The target is a halobacterial output domain-containing protein from Halorussus, or possibly one domain of it.

Target sequence (residues unprefixed below): MSEKQQPPRSKSLLTHELEADQTPSEGVVAAVSAASESDPADIEPLAEAIDPDAVDALFADHYDGTPRGTGYVQFAYAGYDVVVSGDGLVSLLGDG

Starting antibody Fv (heavy chain H: and light chain L:, each numbered sequentially): VH: QVQLLESGAELARPGASVKLSCKASGYIFKHFLLQWVRQRPGQGLEWIGAIFPESGRTRYSQKFKGKATLTADTSSSTASMQLSSLASEDSAVYYCARQDIGEDYWGQGTSVTVSS VL: DIQMTQSPSSLSASLGGKVTITCKANQDIGGLLAWYQHKPGKGPRLLIYYASNLGSGISSRFSGSGSGRDYSFSISNLEPEDAATYYCLQSANRISTFGGGTKLEIK

Predicted starting complex, target first:
Amino acid sequence: MSEKQQPPRSKSLLTHELEADQTPSEGVVAAVSAASESDPADIEPLAEAIDPDAVDALFADHYDGTPRGTGYVQFAYAGYDVVVSGDGLVSLLGDG
Amino acid sequence: QVQLLESGAELARPGASVKLSCKASGYIFKHFLLQWVRQRPGQGLEWIGAIFPESGRTRYSQKFKGKATLTADTSSSTASMQLSSLASEDSAVYYCARQDIGEDYWGQGTSVTVSS
Amino acid sequence: DIQMTQSPSSLSASLGGKVTITCKANQDIGGLLAWYQHKPGKGPRLLIYYASNLGSGISSRFSGSGSGRDYSFSISNLEPEDAATYYCLQSANRISTFGGGTKLEIK
């Protein structure tokens, strides 16, 4: 029996590539929806885990057309560890 | 366990093409991108490109645009790289790898030899 | 493509010692840098990811640090099996780039 409260997972479960017209926060919800096989409406709101506007701003292209910032952020959401990186990827980690 | 099994060694003449394969097992293939890397004799590692198997979208280093073509077949869990217009400098060992955070899964390498 | 300058290209060190290798990017890569060990006849092995995090199953004798454009990698308490070539790999802008490599010999 796993210890349960769903701990941060240690194995990569999937990687979602952000679409050109998809914000990082939208990509996070899409990735969790795919991994859990749940409708987005049935998943806890992202805002309860992290400020969606802040995540989007970290990786937004700058107003003057310069490339978006680089780096990554990691946070717990919906039972997964979520990593959003400046290379346009959203990765989900969990127990194997 | 995660395994990447690459196709066997290739011998080709200049100007020919070869297609290398990388068969994945032990994980859900469409959920992870695969990258390709090569090492020429006596040289360092070179990143070639990556593919997202579910969408088929690819990323290539500038050096390998037009040289390498990456494809993936989710029904067979197999990624492929076609190398075109082979020249002697394309003789190398070619690796496929699952691109992960904190984990490391590599194929055994495929030797390609281009000789006239 | 982002260029990575890795230094030194080779070095020799004694058992039990410590070595440090550097990589410098030609633009900010935001810590999206990994360090790999590569031995002849084997595939590369991930040691450090995101500049400073140990890969799965990797000894704490390996460490990494840095930010922005400047990154360092160290091996402490050198062992004979540490003889290998080491590479940094940046993945900041959808396209990854290896550094030129550092060949480490243990004498």

Every complex here is a computed model, and every binding outcome is predicted rather than measured.

## Mutant 1

H:F52P + H:R57K + L:N53H scores below the starting design. In CDR-H2, H:Phe52 rests against Glu17 and Leu89, whereas proline only grazes Glu17. H:Lys57 keeps arginine's salt bridge to Glu19 but drops the one to Glu17, and the pose shifts. A looser hold around Glu17 is a plausible cause.

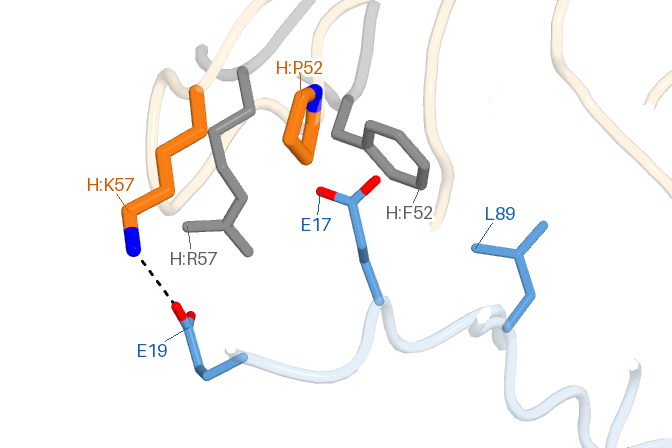
H:R57K and H:F52P, with old side chains gray, new ones orange, and target Glu17, Glu19 and Leu89 blue. The close-ups each come from a single predicted structure, whose polar contacts are dashed; the description keeps to bonds found in a majority of the models.

## Mutant 2

With H:R59Y + H:E103M + L:Y50I + L:S91N, the modelled interface deteriorates. H:Arg59 in CDR-H2 forms a salt bridge to Glu17 and a hydrogen bond to the Asp87 backbone; neutral tyrosine only hydrogen-bonds to Glu17. In CDR-L2, L:Ile50 still covers Tyr72 and Val83. The pose shifts, and no single culprit emerges.

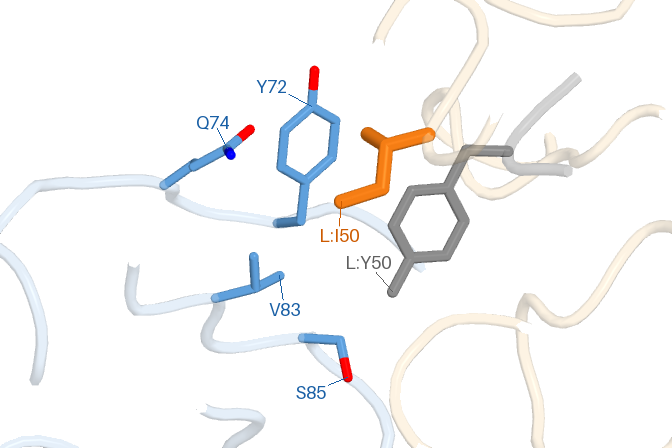
L:Y50I beside target Tyr72 and Val83.

## Mutant 3

H:S55N + H:R59K + L:S91H scores about level with the start, which remains the running best. H:Lys59 loses arginine's links to Glu17 and Asp87. However, H:Asn55 now hydrogen-bonds to Glu17 and L:His91 to Asp87, so new partners for the same acidic residues may compensate.

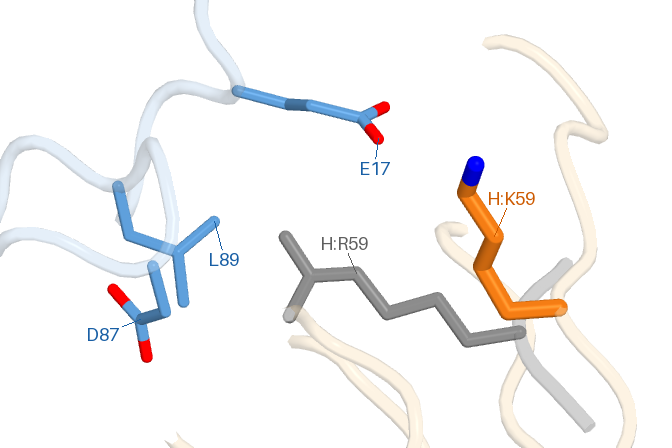
H:R59K near target Glu17, Asp87 and Leu89.

## Mutant 4

H:D100Y + L:I29S + L:L32H + L:A92N scores far below the running best. No reliable pose emerges, so the new contacts are unknown. L:Leu32 in CDR-L1 ordinarily lies against Gly71 and Tyr72, where a more polar histidine may fit poorly.

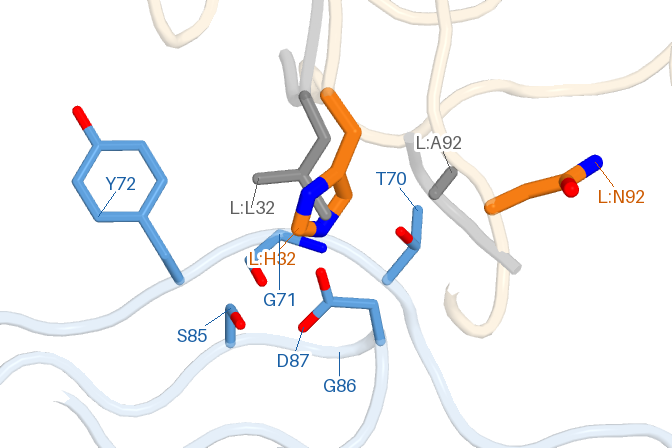
L:L32H and L:A92N overlaid on the earlier pose, near target Gly71, Tyr72 and Asp87.

## Mutant 5

The modelled interface deteriorates sharply with H:R57E + H:D100T + L:L32S + L:R94K, and the antibody cannot be placed with confidence. Judging from the old pose, H:Glu57 would face like charges at Glu17 and Glu19, while small L:Ser32 would give up leucine's nonpolar surface.

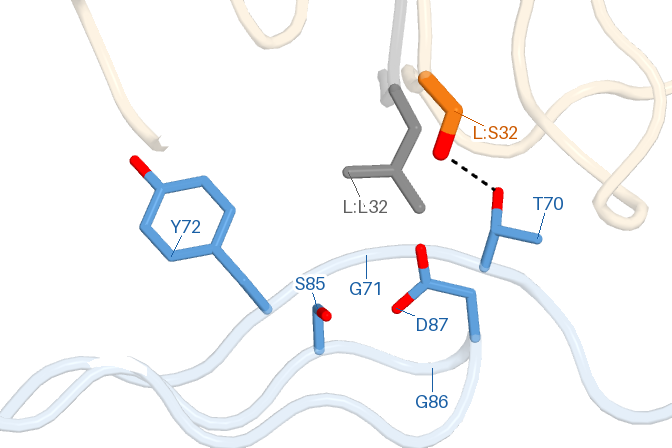
L:L32S beside target Gly71 and Tyr72.

## Mutant 6

H:E54K + H:Q99M + L:S52N scores above the start and becomes the running best. These positions, in CDR-H2, CDR-H3 and CDR-L2, make no lasting target contact before or after. Elsewhere in CDR-H3, H:Asp100 settles against Ser12 and H:Glu103 hydrogen-bonds to its backbone. The benefit may be indirect, through loop shape or a charge better suited to an acidic target.

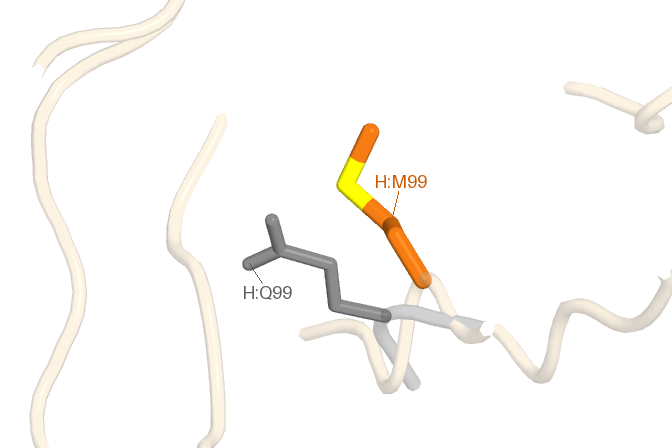
H:Q99M, with no target residue close enough to draw.

## Mutant 7

H:F32Y + H:L33V + H:D100S + L:D28T scores far below mutant 6, without a trustworthy pose. In the running best, CDR-H1 follows a target strand, with H:Phe32 against Ser12, Leu13 and Leu14, and H:Leu33 against Thr15. Altering both along with H:Asp100 may disturb that fit.

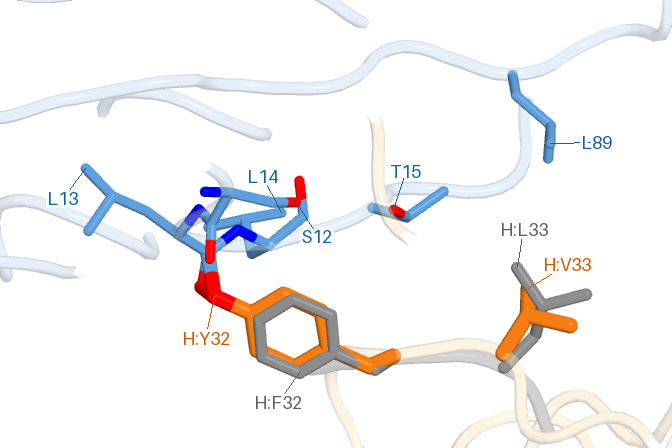
H:F32Y and H:L33V along target Ser12 to Thr15.

## Mutant 8

With H:K30T + H:L34I + H:F52Y + L:S91H, the modelled interface improves, and all four changes carry forward. H:Tyr52 keeps phenylalanine's contact with Glu17 and adds packing and a hydrogen bond to His16, while Leu89 passes to H:Leu33. The H:Arg57 bridge to Glu19 and the H:Glu103 bond to Ser12 disappear.

Tyrosine's hydroxyl is an appealing explanation, since H:Thr30 and H:Ile34 stay off the target and L:His91 only brushes Asp87, but its effect is not isolated.

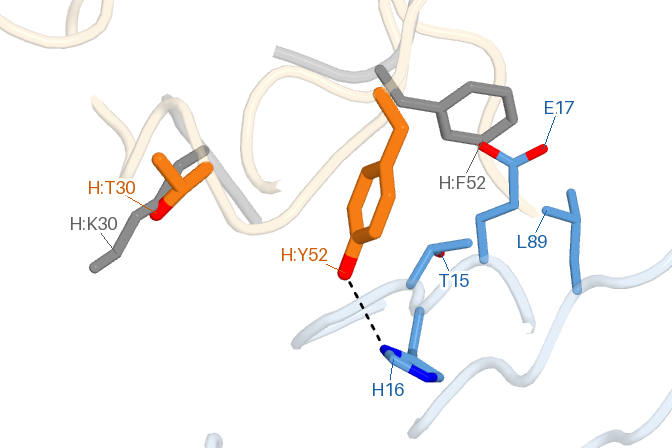
H:F52Y and H:K30T with target His16, Glu17 and Leu89.

## Mutant 9

H:L33H + H:I101P + L:G31N + L:H91S scores below mutant 8, now the running best. H:Ile101 in CDR-H3 makes a hydrophobic contact with Val83 that proline loses, and L:Leu32 leaves Gly71. These losses may outweigh a new hydrogen bond from H:His33 to Glu17.

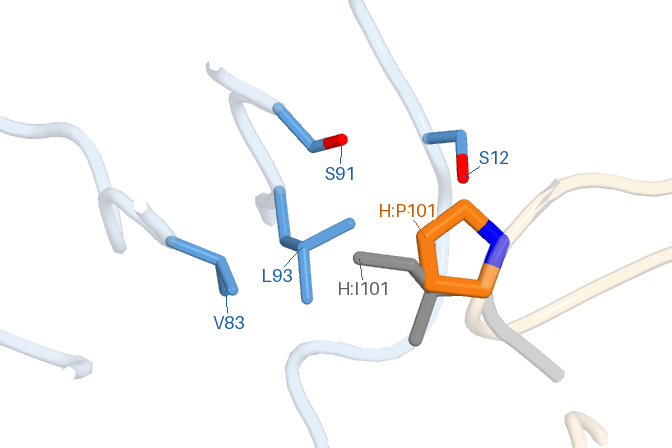
H:I101P near target Ser12, Val83 and Ser91.

## Mutant 10

H:D100N + L:N93D + L:R94G scores far below the running best and yields no dependable pose. The CDR-L3 changes add a negative charge and remove a positive one near Asp87, which could cause repulsion. H:Asp100, against Ser12, also loses its charge.

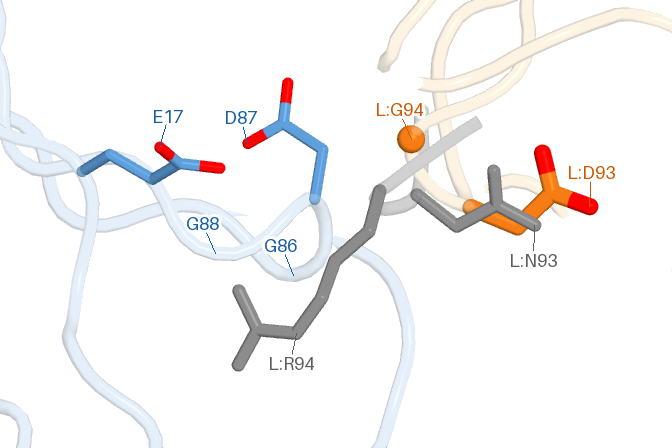
L:R94G and L:N93D near target Glu17 and Asp87.

## Mutant 11

The modelled interface deteriorates greatly with H:F32Y + H:Y52F + L:G30L + L:A92V. H:Tyr32 keeps its packing and adds hydrogen bonds to the Ser12 and Leu13 backbone. But H:Phe52 loses His16, and bulkier L:Val92 loses alanine's backbone hydrogen bond with Asp87. The new bonds apparently do not make up for the old.

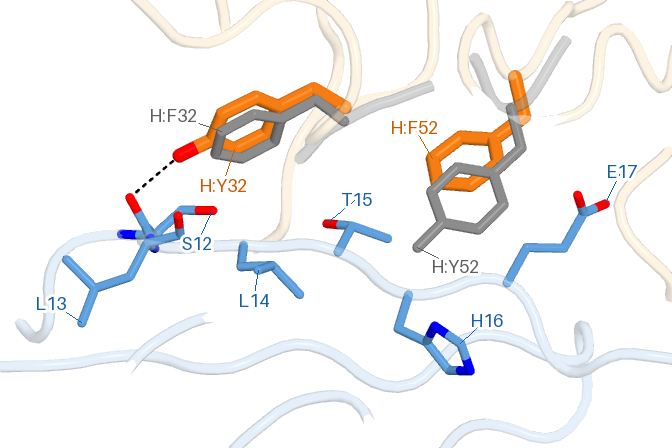
H:F32Y and H:Y52F along target Ser12 to Glu17.

## Mutant 12

H:H31F + H:R57Y + H:D100T + L:L32A scores far below the running best. H:Phe31 preserves histidine's Leu14 contact and backbone bond with Thr15, and H:Thr100 still meets Ser12. The clearest losses, and possible causes, are in the light chain: short L:Ala32 no longer reaches Gly71, and L:Tyr50 leaves Val83.

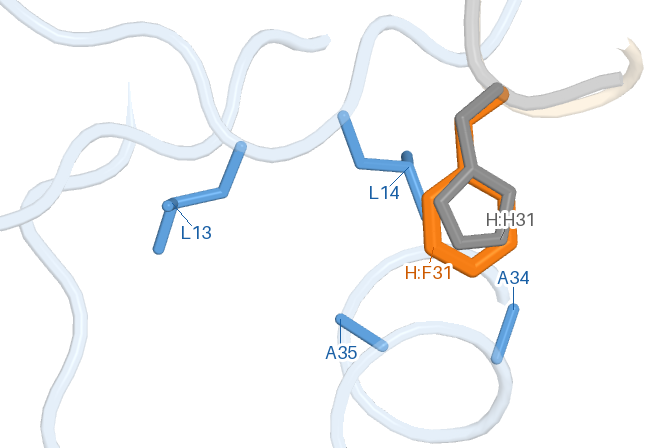
H:H31F near target Leu13, Leu14 and Ala34.

## Mutant 13

With H:F32H + H:I101L + L:I29K + L:R94L, the modelled interface deteriorates. H:His32 retains its strand contacts and bonds to the Leu13 backbone. H:Leu101 reaches Ser91 and Leu93 as well as Val83, and L:Leu94 meets Asp87. Although H:Leu33 trades Leu89 for Thr15, the contacts do not explain the decline.

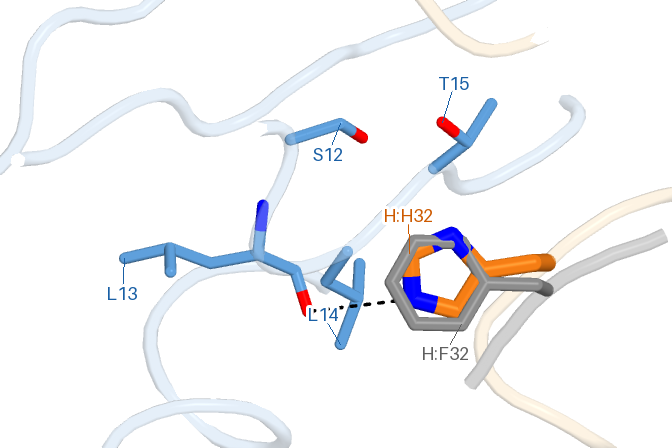
H:F32H beside target Ser12, Leu13 and Leu14.

## Mutant 14

H:R59E + H:D100E + L:H91I + L:A92T scores far below the running best. Reversing the charge of H:Arg59 removes its links to Glu17 and Asp87, and L:Thr92 loses the backbone bond with Asp87. H:Glu100 stays against Ser12, so suspicion falls mainly on the acidic patch.

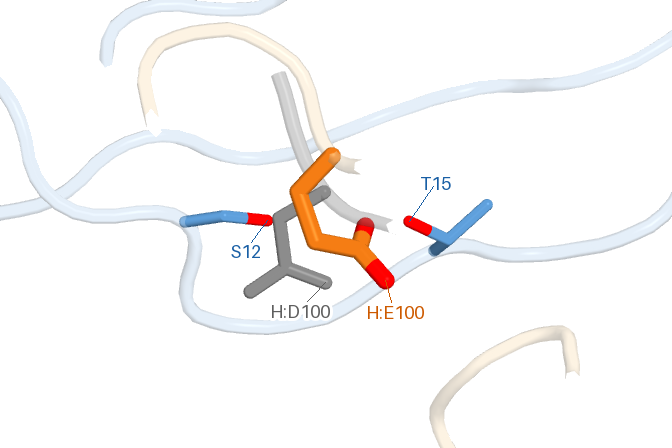
H:D100E near target Ser12 and Thr15.

## Mutant 15

H:R59G + H:D100A + L:L32H + L:Y50E makes the modelled interface deteriorate severely, leaving the pose uncertain. Glycine cannot supply the H:Arg59 salt bridge, and charged glutamate seems a poor substitute for the L:Tyr50 ring against Tyr72 and Val83.

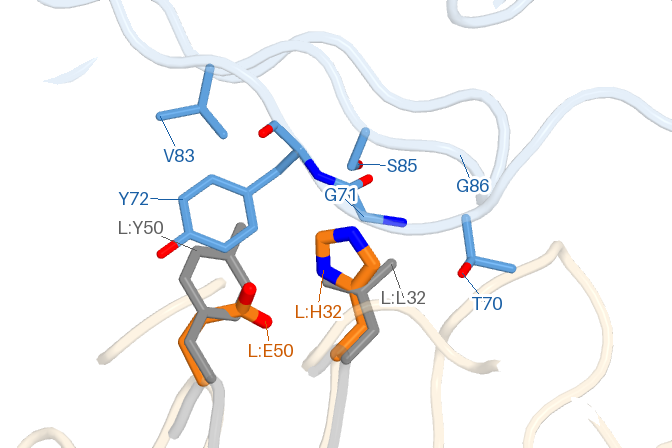
L:L32H and L:Y50E overlaid on the earlier pose, near target Gly71, Tyr72 and Val83.

## Mutant 16

H:R59V + H:D100H + L:G30L + L:R94Y scores far below the running best, with no convincing placement. Removing both arginines takes positive charge away from Glu17 and Asp87, a possible cause alongside the bulkier H:His100 near Ser12.

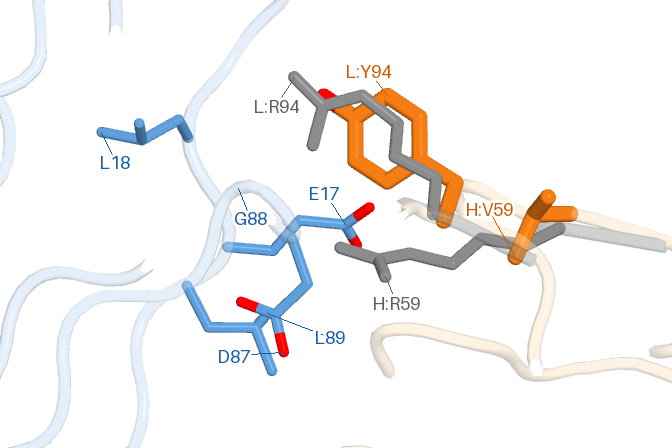
L:R94Y and H:R59V overlaid on the earlier pose, near target Glu17 and Asp87.

## Mutant 17

With H:Y52F + H:R57N + L:G30D + L:L32F, the modelled interface deteriorates sharply. The larger L:Phe32 keeps Gly71 and reaches Gly86 and Asp87, but the pose shifts and L:Tyr50 loses Val83. H:Phe52 again gives up His16. The added packing may come at the expense of more useful contacts.

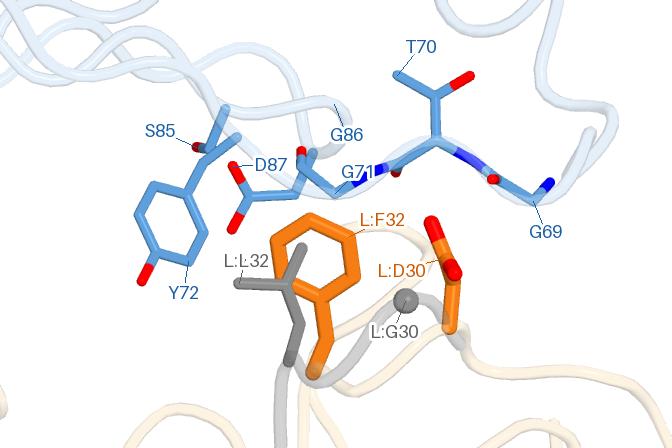
L:L32F and L:G30D near target Gly69, Gly71, Gly86 and Asp87.

## What the predictions favor

The overall best is mutant 8, which scores far above the start and carries H:K30T + H:L34I + H:F52Y + H:E54K + H:Q99M + L:S52N + L:S91H.

Its sequence: VH: QVQLLESGAELARPGASVKLSCKASGYIFTHFLIQWVRQRPGQGLEWIGAIYPKSGRTRYSQKFKGKATLTADTSSSTASMQLSSLASEDSAVYYCARMDIGEDYWGQGTSVTVSS VL: DIQMTQSPSSLSASLGGKVTITCKANQDIGGLLAWYQHKPGKGPRLLIYYANNLGSGISSRFSGSGSGRDYSFSISNLEPEDAATYYCLQHANRISTFGGGTKLEIK

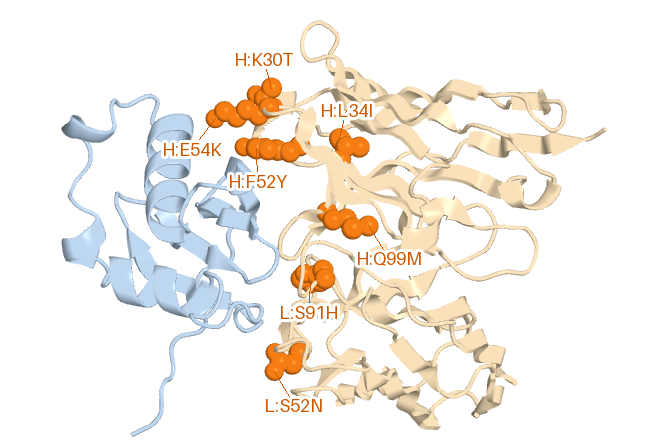
The final complex, target pale blue and binder pale orange, with side chains that differ from the start as orange spheres.

Because every mutant combines changes, preferences at single positions are inferences. Along the target strand from Ser12 to Glu17, the predictions favor aromatic side chains: H:Phe32 over Ser12 to Leu14, H:His31 against Leu14 with its backbone paired to Thr15, and H:Tyr52 hydrogen-bonded to His16. H:Asp100 meets Ser12, and every mutant replacing it scores far lower, even when that contact survives.

At Glu17 and Asp87, they favor positive or hydrogen-bonding partners, supplied by H:Arg59 and the backbone of small L:Ala92. Nonpolar packing completes the interface, with H:Leu33 on Leu89, H:Ile101 on Val83, L:Tyr50 across Tyr72 and Val83, and medium-sized L:Leu32 on Gly71.

The predictions disfavor new acidic residues near Glu17 and Asp87, more polar rings in place of H:Phe32, bulkier replacements for L:Ala92, and smaller, polar or aromatic replacements for L:Leu32. Extra contacts tend not to help when these established ones are lost.